# Editing an antibody Fv against a Cellvibrio DUF4214 domain-containing protein

Target, a DUF4214 domain-containing protein from Cellvibrio: MPDSSGHPAQHQPKLLPVVRRVIQQLDALFIDCAGTSEAPWLADTYRYWLAGGRTGPSGLRHYVQALGAQLSTPEPRATFMQQAERVLIHLQSGYAN

Starting Fv, numbered sequentially along its heavy (H:) and light (L:) chains: VH: QVQLVQSGAEVKKPGSSVKVSCKASGGDIDVFSLSWVRQAPGQGLEWMGWIYAMSEKTNYAQKFQGRVIITADESSNTAYMELNSLKSEDTAVYYCAKPADTIPQPGQKSSTVYFDIWGQGTMVTVSS VL: DIVLTQTPLSLPVSLGDQASISCRSSQSLLDSNGNTVLHWYLQKPGQSPKLLIYKVSNRFSGVPDRFSGSGSGTDFTLKISRVEAEDLGVYFCSQSLNYNSITFGAGTKLELK

Predicted structure:
């Protein structure tokens, strides 16, 4: 049953389209850095982040941290964190592509 | 609580294709991956592949690579499995299944997959 | 692919009996996180498979404590301490060491004598 504020009272709130697109970019970066295609693992991470409740654009740094925490090897983690930061900065400043 | 409801039984001729649907309710298809598993009559279970709709990622068992296409439509909360170039050996019940939710732990490289929710199954019969 | 060999393929029992089902893996199922990724499912006649036990010995929610799992490395056992009519069906072991090659045993049919 939806609440009176117009937000669905469902299991998972709908993401803003821009947040969804950035999540997809971050997942792709993570897969590249991790060298794996274990999507059930990504789904668990995404669901955990949703439960944290900060699912607007400002919450994307928490998602980056959640993905990075899953990389136990320092070099892939550092590469992921650096590239993910560039995605977030590019989003904030607007971008040509 | 998530539920998975599949499309009805189908009878197909060899060489044709089949597309089975799996509609999720009680949860958004974007928050979990979905696998397809089949079972020939009197036989065991055979994993075919998975999709994670949020990331638009799929992966297929080597046996089915090139013949199976797994897709999802987030607007209808439905996943699909299409199997091409059907043979009589493809006669089976086809299941969609969801892995149990797990809590990611720091430093973990992967989640353990075991299926806690299954669709009711779709019988596909391939005969001439 | 990792081959899972179940024995016996058919297990006739009387209600109240103990039952023991074996699953042997062609290689170790210990993953890099320290988990042994061997799971058990029950498929009752005309139904979808249902999860019983995950990671060797963990009973899934709602599964009675008469079901227990044990084993390590390559050798695993499912035990039922007192078989009830609702336990009849086919038991499958499954491994998930690699998400890209999940496999199942051929099944063990638990049936009345």
């Amino acid at each position: 049953m939806p609440d009176s504020s117009g937000h669905p009272a469902q299991h998972q709130p709908k993401l803003l389209p821009v947040v969804r697109r950035v999540i997809q970019q971050l997942d792709a970066l993570f897969i590249d850095c991790a060298g794996t295609s274990e999507a059930p693992w990504l789904a668990d991470t995404y669901r955990y982040w949703l439960a944290g409740g900060r699912t607007g654009p400002s919450g994307l740094r928490h998602y980056v941290q959640a993905l990075g925490a899953q990389l136990s090897t320092p070099e892939p983690r550092a590469t992921f964190m650096q590239q993910a930061e560039r995605v977030l900065i590019h989003l904030q400043s607007g971008y040509a592509n | 609580q998530v539920q998975l409801v599949q499309s009805g039984a189908e009878v197909k001729k060899p060489g044709s294709s089949v597309k089975v649907s799996c509609k999720a309710s009680g949860g958004d298809i974007d928050v979990f991956s979905l696998s397809w598993v089949r079972q020939a009559p009197g036989q065991g279970l055979e994993w075919m592949g998975w999709i994670y709709a949020m990331s638009e990622k799929t992966n297929y068992a080597q046996k089915f690579q090139g013949r199976v296409i797994i897709t999802a439509d987030e607007s209808s909360n439905t996943a699909y499995m299409e199997l091409n170039s059907l043979k009589s050996e493809d006669t089976a019940v086809y299941y969609c299944a969801k892995p149990a939710d797990t809590i990611p732990q720091p430093g973990q490289k992967s989640s353990t997959v075991y299926f806690d929710i299954w669709g009711q199954g779709t019988m596909v019969t391939v005969s001439s | 692919d990792i081959v899972l060999t179940q024995t016996p393929l058919s297990l006739p029992v009387s209600l109240g009996d103990q039952a023991s089902i074996s699953c042997r893996s062609s290689q170790s199922l210990l993953d890099s996180n320290g988990n042994t990724v061997l799971h058990w499912y029950l498929q009752k006649p005309g139904q979808s498979p249902k999860l019983l036990i995950y990671k060797v010995s963990n009973r899934f929610s709602g599964v009675p404590d008469r079901f227990s799992g044990s084993g390590s490395g390559t050798d695993f056992t499912l035990k039922i301490s007192r078989v009830e009519a609702e336990d009849l069906g086919v038991y499958f072991c499954s491994q998930s060491l690699n998400y890209n090659s999940i496999t199942f045993g051929a099944g063990t049919k638990l049936e009345l004598k």

All structures and changes in binding described here came from computation, not experiment.

## S to P at H:33 and Y to P at H:52

The first mutant combined S to P at position H:33 with Y to P at position H:52, and ranked far worse than the starting design, which remained the baseline. H:S33 had only grazed target P40 and A43, whereas H:Y52 had rested against target A39, L42 and A43. The mutant could not be placed reliably. Removing the ring or constraining two loops with proline may have been responsible.

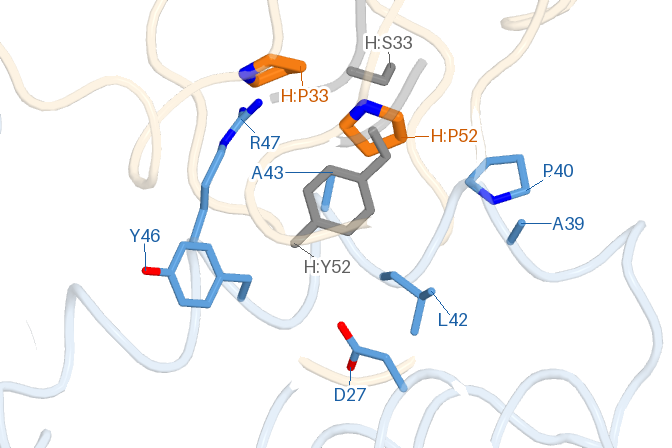
The proline edits at H:33 and H:52 near target A39, P40, L42 and A43, with old side chains gray, new ones orange and target residues blue. In every panel, a dashed line is a polar contact in that particular model; some don't hold up in repeat predictions, and the text doesn't count them.

## V to T at H:31

V to T at position H:31 was predicted to be advantageous. Valine had lain against target Y46 and hydrogen-bonded through its backbone to target R47. Threonine kept both contacts and also packed against R47. Similar in shape but more polar, it may have better suited a surface of tyrosine and arginine. This mutant became the baseline.

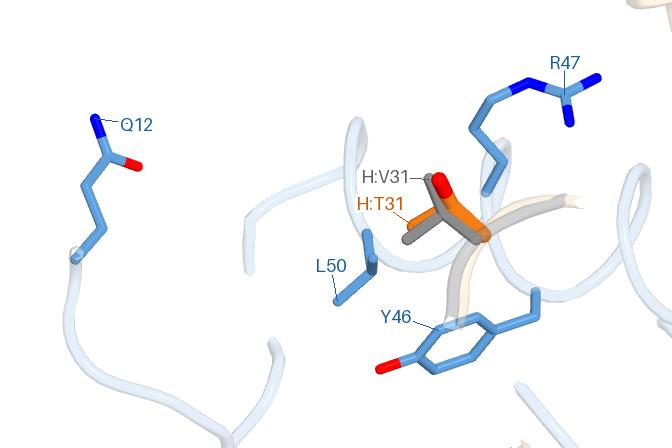
V to T at H:31, beside target Y46, R47 and L50.

## K to F at H:109

K to F at position H:109 was predicted to be severely damaging and was discarded. Lysine had made only glancing contact with target W41, yet with phenylalanine no dependable binding arrangement emerged. The contacts did not explain so large a loss.

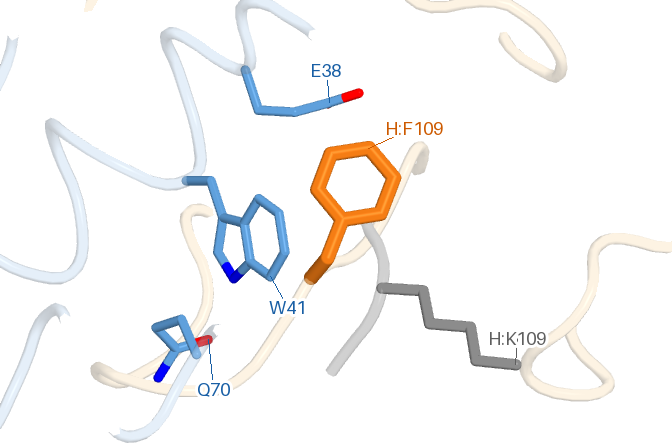
K to F at H:109, overlaid on the earlier design's pose near target E38, W41 and Q70.

## S to E at H:33 and Q to K at H:105

Pairing S to E at position H:33 with Q to K at position H:105 left the ranking about level. Glutamate reached further than serine, meeting target A43 and hydrogen-bonding to its backbone, while H:105 lost its bond to target Q70. The binder shifted: among other changes, H:K109 gained a salt bridge with target E38 and H:S55 lost a hydrogen bond to target D27. Gains and losses may have cancelled, and neither edit was kept.

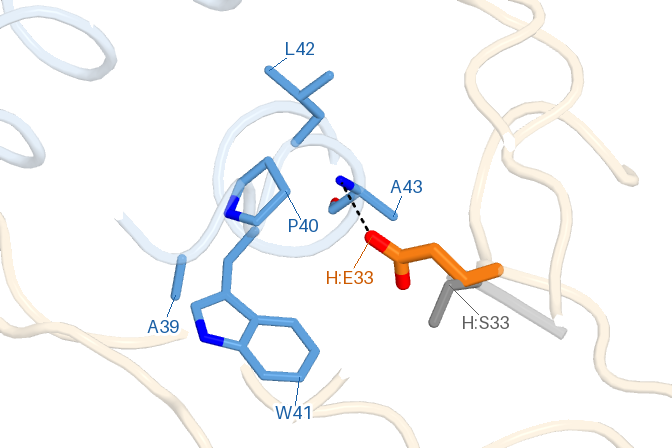
S to E at H:33, with target A39, P40 and A43.

## Q to K at H:105

Alone, Q to K at position H:105 was predicted to be tolerated, with no clear gain. Both residues bonded to target Q70 through their backbone, which probably made the side-chain swap unimportant. The baseline stood.

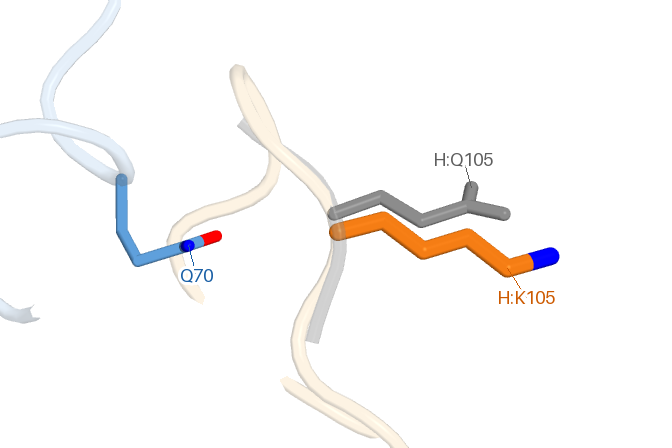
Q to K at H:105, next to target Q70.

## Y to F at H:52 and S to D at H:110

A mutant carrying Y to F at position H:52 and S to D at position H:110 was predicted to bind more weakly and was dropped. Without its hydroxyl, the ring still met target L42 and A43 but traded A39 for Y46. H:S110 had skimmed target E38 and W41; aspartate skimmed only W41. Either the altered ring packing or an acid near E38 could have caused the decline.

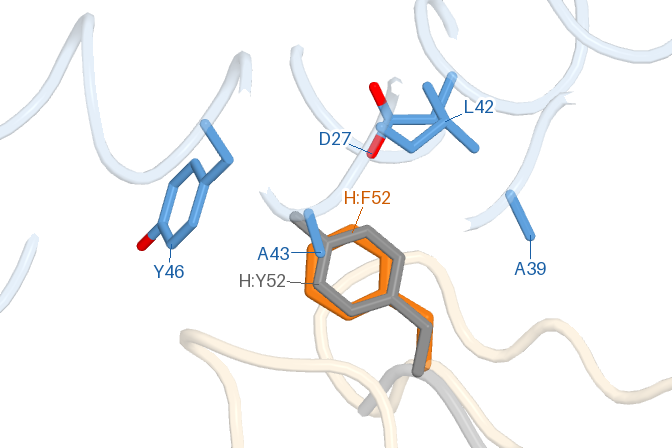
Y to F at H:52, among target A39, L42, A43 and Y46.

## D to Q at H:30 and P to R at H:104

Together, D to Q at position H:30 and P to R at position H:104 ranked worse, so the baseline held. Neutral glutamine gave up the salt bridge with target R20. Proline had nestled against target D44, T45 and Y48, whereas arginine scarcely reached Y48. Both losses were plausible causes.

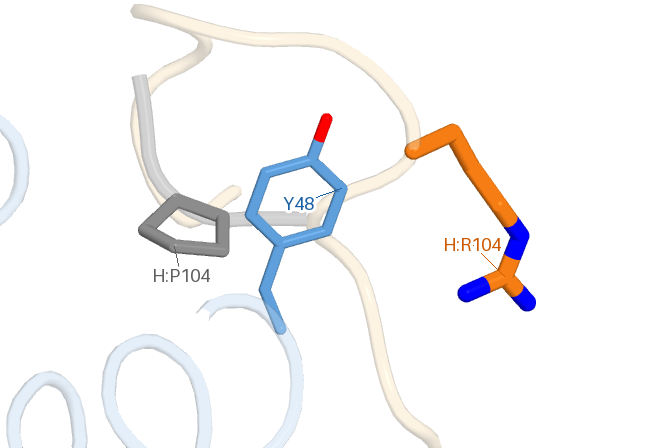
P to R at H:104 near target Y48, with the old binder overlaid on the new pose.

## I to V at H:103

Predicted binding was essentially unchanged by I to V at position H:103. Both side chains leaned on target Y48, suggesting that isoleucine's extra carbon added little. Isoleucine was retained.

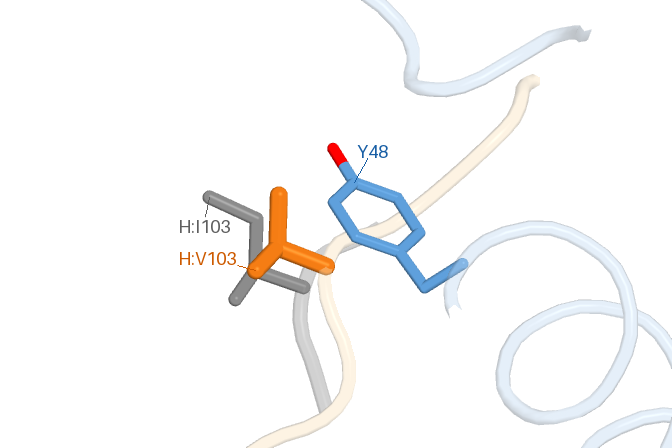
I to V at H:103, beside target Y48.

## S to T at H:33 and T to Q at H:102

With S to T at position H:33 and T to Q at position H:102, the Fv was predicted to bind more tightly. H:T33, one methyl group larger than serine, settled against target A39 and P40. H:Q102 kept the backbone bonds to target D44 and R47 but lost threonine's side-chain bond to D44.

Elsewhere, H:D30 gained packing with target Y46 and H:M54 with target Q24, while H:T31 and H:S55 lost hydrogen bonds. Closer packing may have outweighed the losses, though neither edit could be credited alone. Both joined H:T31 in the baseline.

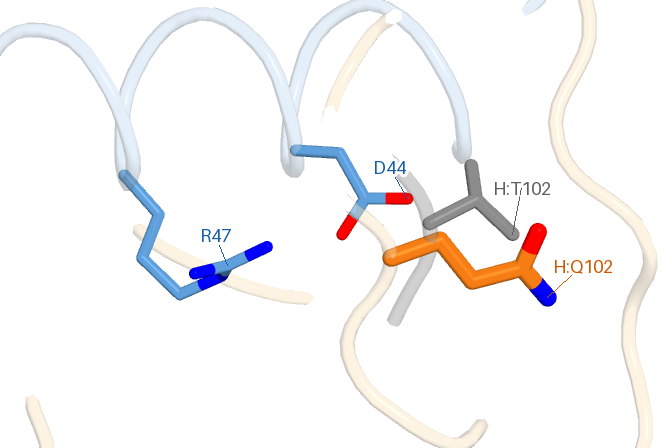
T to Q at H:102, with target D44 and R47.

## Q to K at H:105, revisited

On this baseline, Q to K at position H:105 again ranked about the same and was not adopted. The backbone bond to target Q70 persisted, and the added charge found no partner.

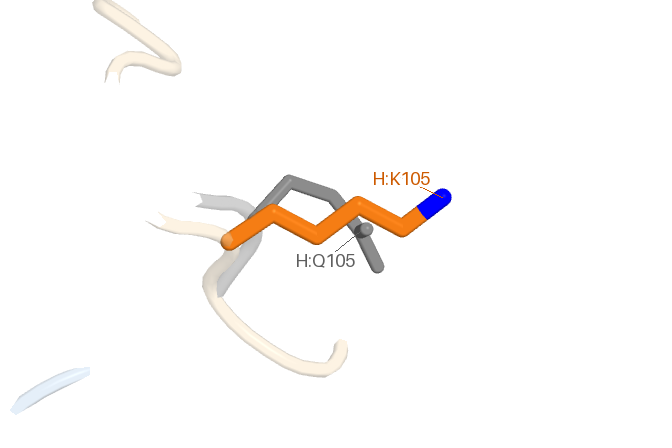
Q to K at H:105, with no target residue near enough to draw.

## Q to P at H:105

Q to P at position H:105 was predicted to be damaging and was set aside. The backbone bond to target Q70 survived, but other contacts moved. H:P104 picked up target W41 and H:K109 met target F30 and A34, while H:D30 and H:M54 lost their recently gained packing. Proline's rigid backbone may have reshaped the loop in a way lysine had not.

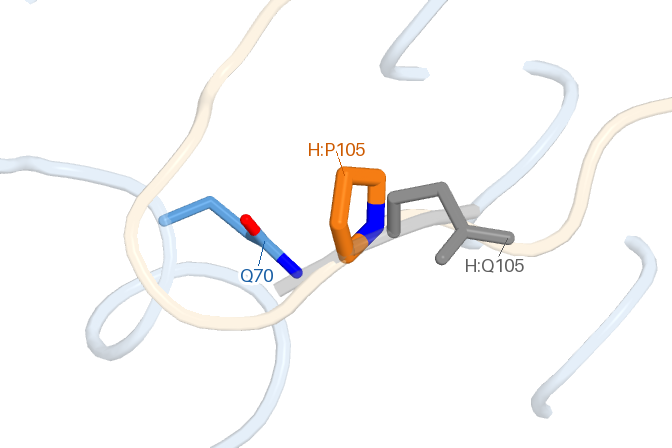
Q to P at H:105, near target Q70.

## D to Y at H:28 and Y to N at H:52

Combining D to Y at position H:28 with Y to N at position H:52 gave a mutant that ranked worse, and neither edit was kept. H:28 exchanged its salt bridge with target K14 for contact with target L50. The small, polar H:N52 only brushed target A43, where tyrosine had covered A39, L42 and A43. Lost charge pairing, lost nonpolar packing or both may have mattered.

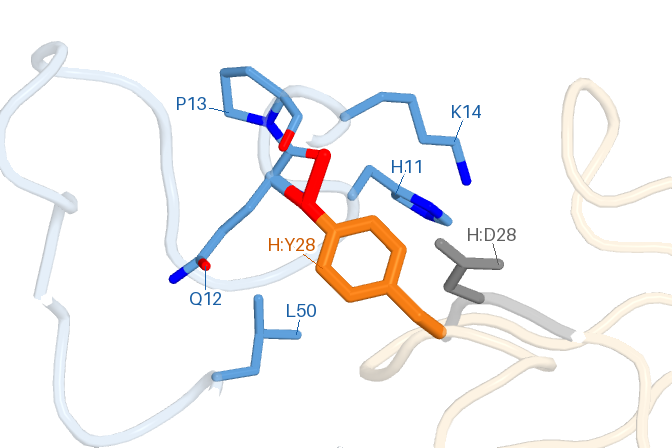
D to Y at H:28, with target K14 and L50.

## Q to R at H:108 and Y to T at L:99

Q to R at position H:108 and Y to T at position L:99 were predicted to be tolerated together, without improving on the baseline. Arginine lay against target W41, replacing glutamine's backbone bonds to target W41 and Q70. L:T99 kept a hydrogen bond to the backbone of target S37 but lost tyrosine's contacts with E38, A39 and P40. Restored bonds from H:T31 to target R47 and from H:S55 to target D27 may have compensated.

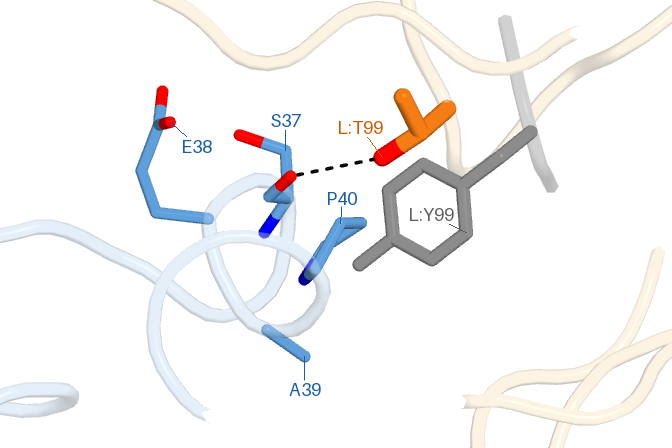
Y to T at L:99, along target S37, E38, A39 and P40.

## Q to R at H:108

By itself, Q to R at position H:108 ranked level with the baseline and was not carried forward. Arginine lost the backbone bond to target W41 but packed against target Q70 while still bonding to it. The exchange appeared to be roughly even.

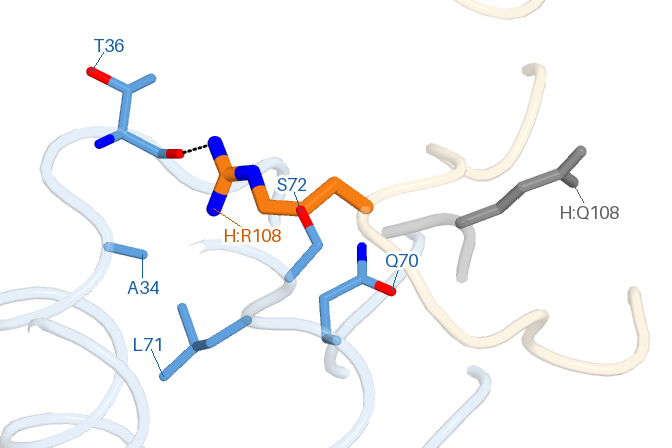
Q to R at H:108, near target Q70, L71 and S72.

## P to R at H:104

Weaker binding was predicted for P to R at position H:104 alone, so proline stayed. Arginine formed a salt bridge with target D44, hydrogen-bonded to Q70 and touched W41, but gave up proline's packing against T45 and Y48. H:Q102 also lost its backbone bond to target R47. Proline's compact fit and stiffness were probably worth more than the new polar contacts, consistent with the earlier mutant that included this edit.

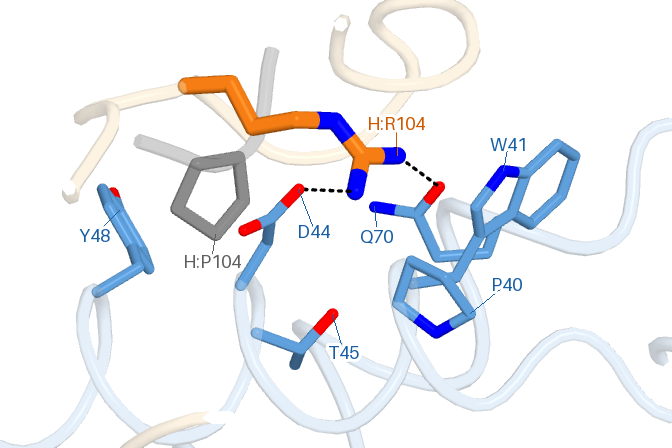
P to R at H:104, among target W41, D44, T45, Y48 and Q70.

## The resulting design and what the predictions favored

The best design carried V to T at position H:31, S to T at position H:33 and T to Q at position H:102. It ranked far better than the start, and its interface was modelled with confidence.

Final Fv: VH: QVQLVQSGAEVKKPGSSVKVSCKASGGDIDTFTLSWVRQAPGQGLEWMGWIYAMSEKTNYAQKFQGRVIITADESSNTAYMELNSLKSEDTAVYYCAKPADQIPQPGQKSSTVYFDIWGQGTMVTVSS VL: DIVLTQTPLSLPVSLGDQASISCRSSQSLLDSNGNTVLHWYLQKPGQSPKLLIYKVSNRFSGVPDRFSGSGSGTDFTLKISRVEAEDLGVYFCSQSLNYNSITFGAGTKLELK

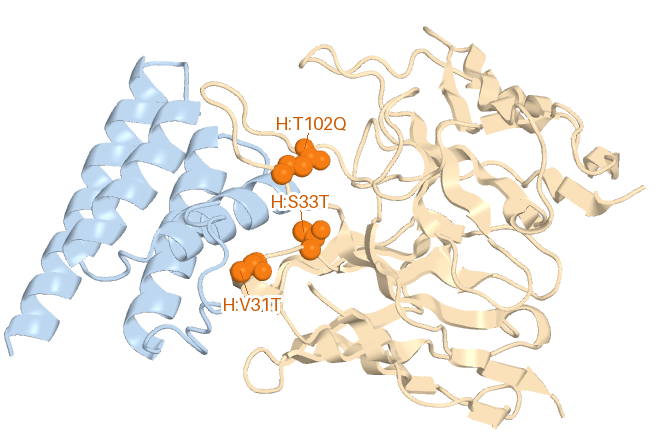
The whole final complex, with the target pale blue, the binder pale orange and side chains that differ from the start as orange spheres.

The predictions favored a heavy chain fitted closely to the target's helices. Small, branched threonines suited H:31, against target Y46 and R47, and apparently H:33, against target A39 and P40, although H:T33 was tested only alongside H:Q102. Aromatic H:Y52 covered target A39, L42 and A43, flexible H:M54 reached target I23 and Y46, and an aliphatic H:103 joined rigid H:P104 at target Y48. Acids at H:28, H:30 and H:101 paired with target K14, R20 and R47, respectively. H:108 and L:99 allowed some variation.

The clearest edits to avoid were arginine at H:104, proline at H:105 and phenylalanine at H:109. Replacing H:Y52, removing the acid at H:28 or H:30, and introducing H:P33 or H:D110 were also disfavored, though only in paired edits. Overall, the predictions favored modest changes that preserved existing packing and salt bridges.